Design review of a minibinder against a bacterial DUF433 protein

The target was a bacterial DUF433 domain-containing protein, possibly represented here by just one of its domains. The binder was a helical miniprotein of 94 residues.

Target sequence: MAPPIGVVHSDPDILGGTPVFVGTRVPVKSLFDYLEGGDTLDEFLTQFPSVKREQAVAGLELARDTVLARARHPSGAAGMVSASG

Starting design: SLLERLIARLAVMEKNPKVSPEIRRHIRQARSYLRQVQAVLASPDRNSPAGRERFREYSRAAMKAAGKVVVDGPKDPELLQLVMMLDDLLVANQ

Structure prediction before any mutation:
Amino acid sequence: MAPPIGVVHSDPDILGGTPVFVGTRVPVKSLFDYLEGGDTLDEFLTQFPSVKREQAVAGLELARDTVLARARHPSGAAGMVSASG
Amino acid sequence: SLLERLIARLAVMEKNPKVSPEIRRHIRQARSYLRQVQAVLASPDRNSPAGRERFREYSRAAMKAAGKVVVDGPKDPELLQLVMMLDDLLVANQ
Repeated sequence: MAPPIGVVHSDPDILGGTPVFVGTRVPVKSLFDYLEGGDTLDEFLTQFPSVKREQAVAGLELARDTVLARARHPSGAAGMVSASG
Repeated sequence: SLLERLIARLAVMEKNPKVSPEIRRHIRQARSYLRQVQAVLASPDRNSPAGRERFREYSRAAMKAAGKVVVDGPKDPELLQLVMMLDDLLVANQ
């Protein structure tokens, strides 16, 4: 399965360049703020209906992979995260 | 007002000890552009084409600087909410 290229992006005309879910004006950071505040993924998606569930899940998976890679390679072997598993 | 709330929240963030010098510079830039927006709105020529363009220009510059604070600065859900509210107003004012 191809990676979801364009799940998140920055556009200077959208929220001053704040990273958003592609096709929306919803900051990626809002997903994490909601979850950290005790809301569920479903509650986030209800509040921001322009975000598709698969986009939010893909964002969470990217964050998960980044955290796991950092735990295995604290000295910055980040270039191998998505390919090496 | 939204502008006053944004300026005030950025002032609080500026005092946050976790803020790097680079992020502090972006905070000061955002506050400066927001005060320029206030000055345009207080100006007698605010409704002229030049006044409207300055409003848009300074508002977009404020958003760009605030965006860097939101992305690269310490977690601040209230600041993020205020930035999204300003964006909604700019989009609605198209």

The site on the target combined loop residues (Pro12 to Gly16, Thr18, Arg25 to Pro27, and Phe48) with helical ones (Lys29, Ser30, Asp33, Tyr34 and Gln47). All structures and effects on binding were computed, and none was measured.

The starting design, which served as the first working design, could not be placed reliably on the target. The first variant combined G67V in helix 3 with D87A in helix 4, so it changed residues whose contacts were unknown. Predicted recognition of the target was poorer. The variant also lacked a reliable placement, and the effect of adding bulk could not be separated from that of removing a charge.

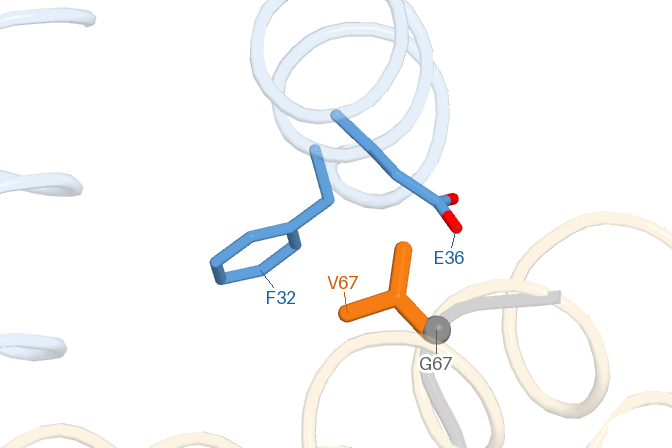
G67V near target Phe32 and Glu36, with the old binder laid onto the new pose, the old residue in gray, the new one in orange and the target's residues in blue. The close-ups each come from a single predicted structure, whose polar contacts are dashed; the text counts only contacts that most of the models share.

The next variant shortened a helix 3 side chain with M63V and lengthened the helix 4 acid with D87E, again at positions without known partners. The pair was predicted to disfavor binding. No dependable complex emerged to show which swap was responsible.

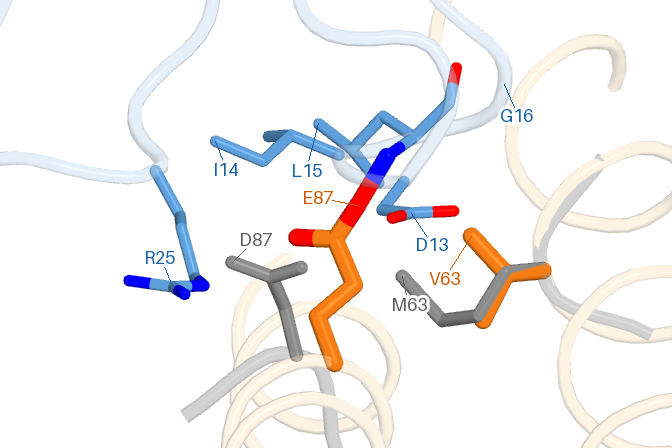
M63V and D87E with target Asp13 to Gly16 and Arg25, the old binder superposed on the new pose.

V70T put a hydroxyl in place of a methyl group on a helix 3 valine with no established contacts. With the working design as the baseline, it lowered predicted affinity. The position may prefer a nonpolar side chain, although the binding geometry remained too uncertain to show why.

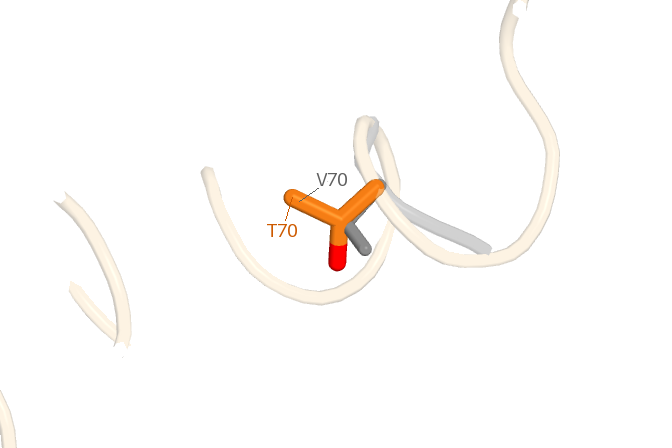
V70T, with the old binder laid onto the new pose and no target residue close enough to draw.

Q81H replaced a helix 4 glutamine, also without an assignable partner, with histidine. Following this swap, the modelled complex was about equally stable. The binder still had no settled position on the target, and the starting design was kept.

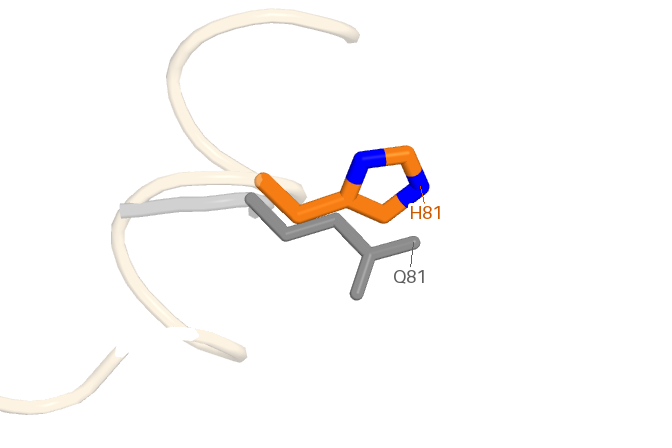
Q81H, with no target residue within drawing distance.

M84I and L89V introduced beta-branched side chains at two nonpolar helix 4 positions whose contacts were unresolved. Predicted binding was better than that of the working design, and both swaps were carried forward. The binder now took a defined position, with Ile84 against target Arg25 and Val26, while Val89 made no lasting contact. The compact, less flexible isoleucine plausibly suited this loop, but neither swap was tested alone, and Val89 could have acted through the binder's fold.

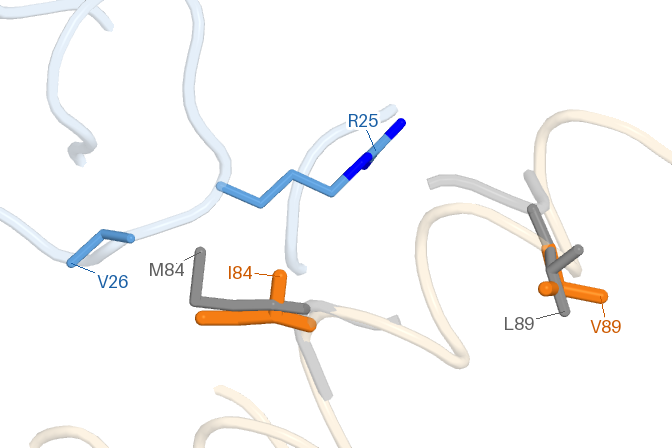
M84I and L89V with target Arg25 and Val26, the old binder superposed on the new pose.

V91A trimmed a valine near the end of helix 4 that had rested against target Asp13. When it was introduced, predicted binding improved, and it joined the working design. Ala91 only grazed target Arg25. Elsewhere, binder Lys64 gained contact with target Gly16, and binder Val71 lost its packing against target Pro27. Binder Lys75 gave up target Tyr34 and a salt bridge to target Asp39, settling against the target's Asp33 and close to its like-charged Lys29. Removing nonpolar bulk beside an acid may have let the binder seat itself better overall.

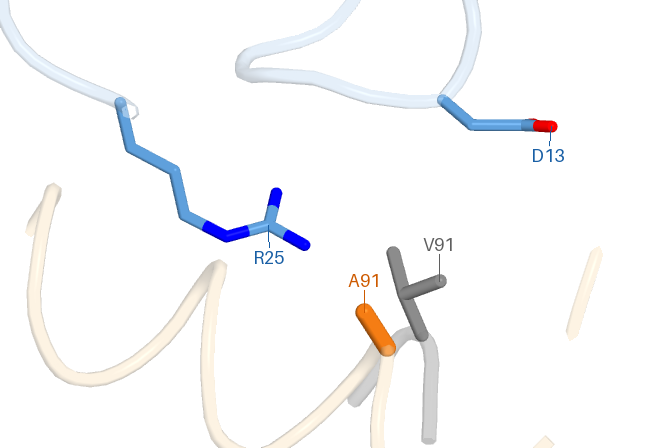
V91A with target Asp13 and Arg25.

Q81H was then tried in this background, where Gln81 lightly brushed target Gln47 and Phe48. In this variant, predicted recognition was better, and the swap was kept. His81 packed against target Phe48, suggesting that its flat ring met the aromatic side chain better than an amide had. The same swap had been neutral earlier, so its benefit probably depended on the binder already being seated.

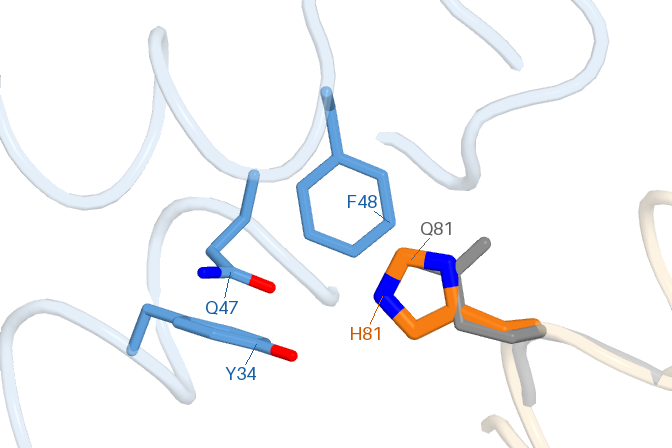
Q81H with target Tyr34, Gln47 and Phe48.

R60L removed the helix 3 arginine that formed a salt bridge with target Asp13. It had a roughly neutral influence on predicted binding, and Arg60 stayed. The leucine made only glancing contact with target Pro12 and Asp13. The salt bridge apparently contributed little net benefit, as often happens when water competes for both charges.

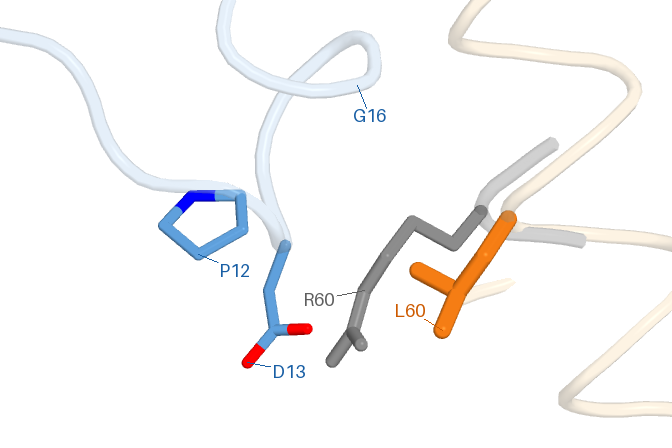
R60L with target Pro12, Asp13 and Gly16.

K75M and D88E came together. Binder Lys75, in the loop before helix 4, had formed a salt bridge with target Asp33 while lying near target Lys29, and binder Asp88 in helix 4 had paired with target Arg25. Relative to the working design, the swaps raised predicted affinity, and both were adopted. Met75 lay against target Asp33 and Tyr34, Glu88 scarcely reached target Arg25, and binder Ile84 gained contact with target Pro27. Better packing and relief of the repulsion between lysines may have outweighed the lost salt bridges, though neither swap's share was isolated.

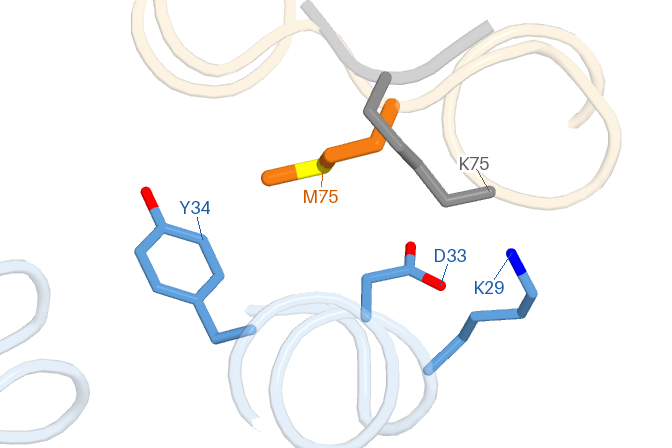
K75M with target Lys29, Asp33 and Tyr34.

I84F enlarged the isoleucine nestled among target Arg25, Val26, Pro27 and Phe48. Following the swap, the modelled complex was far less stable. Phenylalanine reached the same residues, but the surrounding interface shifted. Binder Val71 lost its backbone hydrogen bond to target Lys29, binder Asp87 lost its hydrogen bond to the backbone of target Leu15, and binder Met75 left target Tyr34. A new backbone bond from binder Val70 to target Lys29 and new packing against target Thr18 and Ser30 did not compensate. The ring was probably too bulky and pushed the binder out of register.

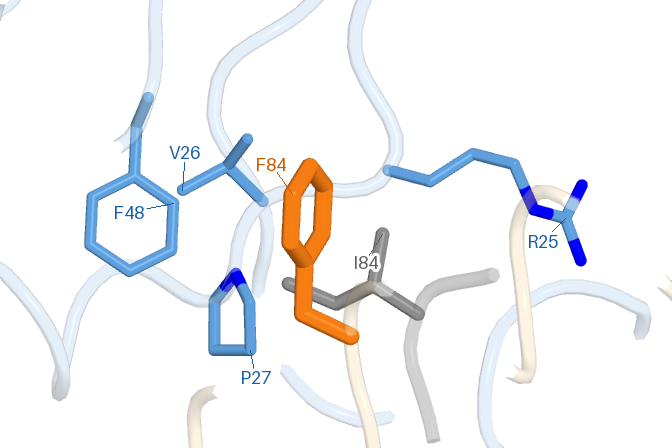
I84F with target Arg25, Val26, Pro27 and Phe48.

Y33H changed a tyrosine in the binder's helix 2 that had no persistent target contact. Predicted binding was on par with that of the working design, which was retained. His33 also stayed clear of the target, consistent with a position outside the interface. Binder His81 gained a hydrogen bond to target Gln47, while binder Lys64 lost touch with target Gly16.

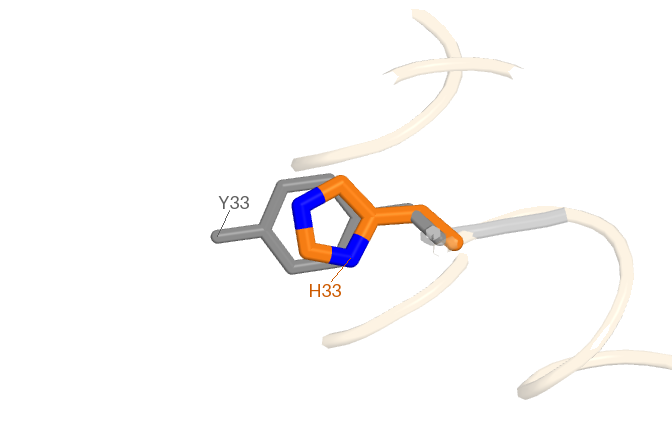
Y33H, with no target residue near enough to show.

R35E and Q36K reversed one charge and added another at helix 2 positions that did not engage the target. When they were introduced, predicted binding weakened greatly. Neither new residue engaged the target either, so contacts did not explain the loss.

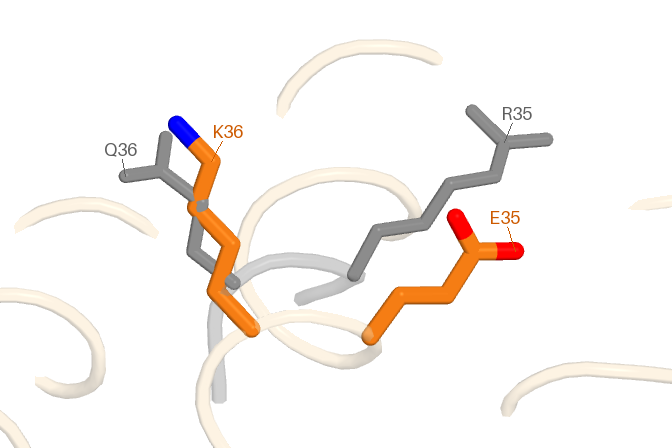
R35E and Q36K, with no target residue within drawing distance.

R35E was next paired with L86I in helix 4, where the leucine likewise had no regular partner on the target. In this variant, predicted recognition was far poorer, and the binder could no longer be placed reliably. Because both variants containing R35E fared badly, an indirect effect of that charge reversal seemed plausible, but it was never tested alone.

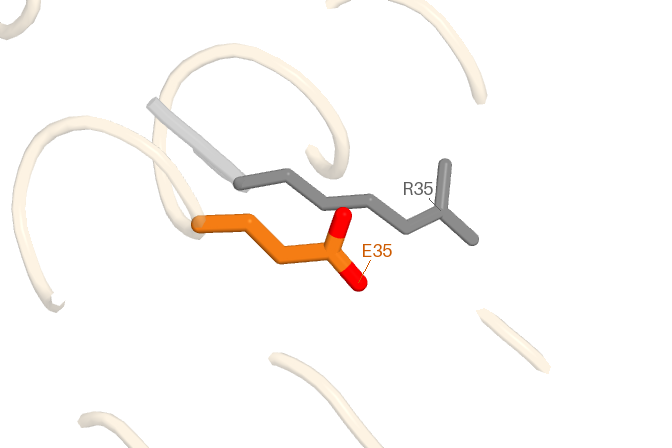
R35E, with no target residue close enough to draw.

V83A shortened a helix 4 valine that just brushed target Leu15. Its influence on predicted binding was about neutral, and it was not carried forward. Alanine brushed the same leucine, suggesting that the valine's extra methyl groups added little.

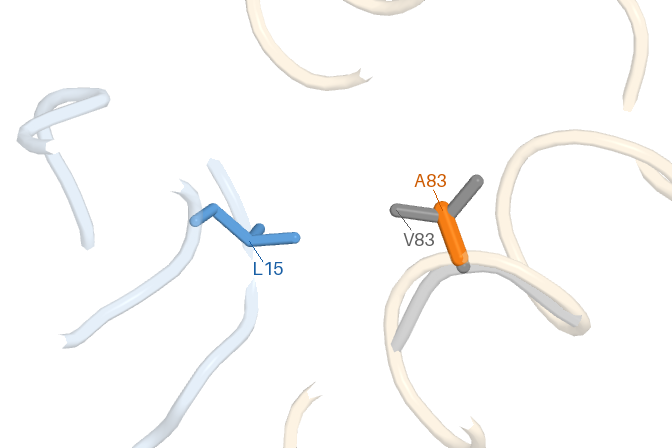
V83A with target Leu15.

Y33H returned alongside V70I. Binder Tyr33 lay outside the interface, while binder Val70 skimmed target Pro27 and Asp33. The pair kept predicted affinity near the baseline, leaving the working design unchanged. Ile70 made faint contact with target Leu15, Pro27 and Lys29, and binder Lys64 again parted from target Gly16. The extra carbon apparently found no snug place to fill.

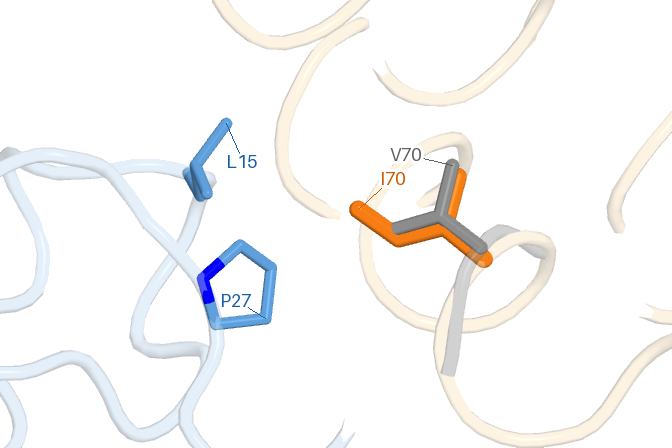
V70I with target Leu15 and Pro27.

P77I replaced the proline at the start of helix 4, which had lightly touched target Tyr34. Following the swap, the modelled complex was less stable, and proline was kept. Ile77 packed against target Tyr34 and Phe48, and binder His81 gained a hydrogen bond to target Gln47, although binder Lys64 lost contact with target Gly16. Proline suits the first turn of a helix, and its rigidity may have mattered more than the added packing.

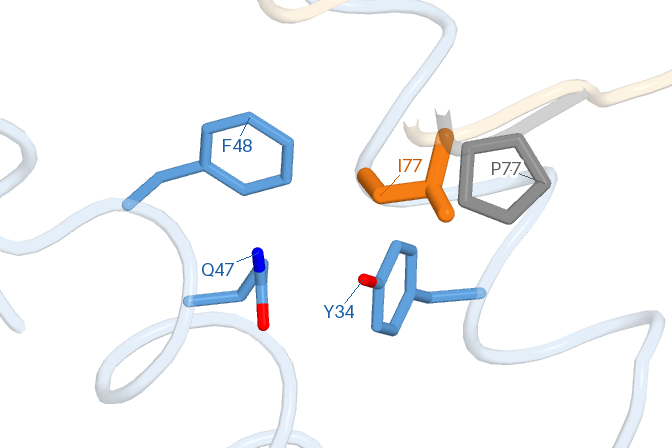
P77I with target Tyr34, Gln47 and Phe48.

The best design overall carried K75M, Q81H, M84I, D88E, L89V and V91A. It was predicted to bind far better than the starting design, with a confidently modelled interface.

Final design: SLLERLIARLAVMEKNPKVSPEIRRHIRQARSYLRQVQAVLASPDRNSPAGRERFREYSRAAMKAAGKVVVDGPMDPELLHLVIMLDEVLAANQ

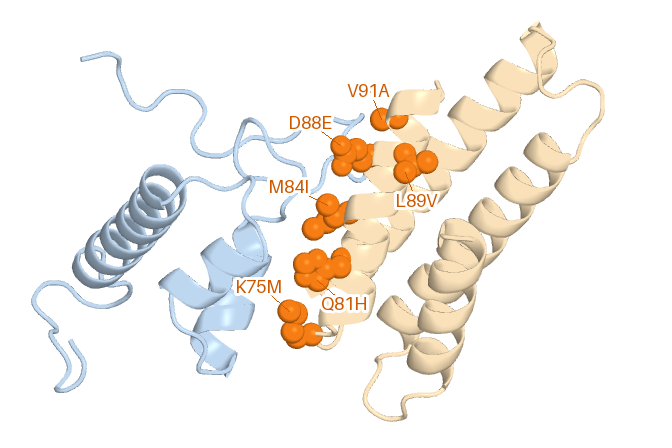
The whole final complex, with the target in pale blue, the binder in pale orange and the side chains that differ from the start as orange spheres.

The predictions favored a closely fitted, largely nonpolar center on helix 4. Binder Ile84 sat among target Arg25, Val26, Pro27 and Phe48, binder Leu80 covered target Pro27 and Phe48, and the ring of binder His81 met target Gln47 and Phe48. At one edge, the binder's uncharged Met75 lay against target Asp33 and Tyr34, and its Val71 made a backbone hydrogen bond to target Lys29. At the other, the binder's acidic Asp87 linked target Arg25 and the backbone of target Leu15, while its long Met63 and Lys64 side chains met target Leu15 and Gly16. A small residue was preferred at binder position 91, and the salt bridges from positions 60 and 88 appeared dispensable. The predictions argued against phenylalanine at binder position 84, against exchanging Pro77 for a bulkier hydrophobic residue and, less certainly, against reversing the charge of binder Arg35.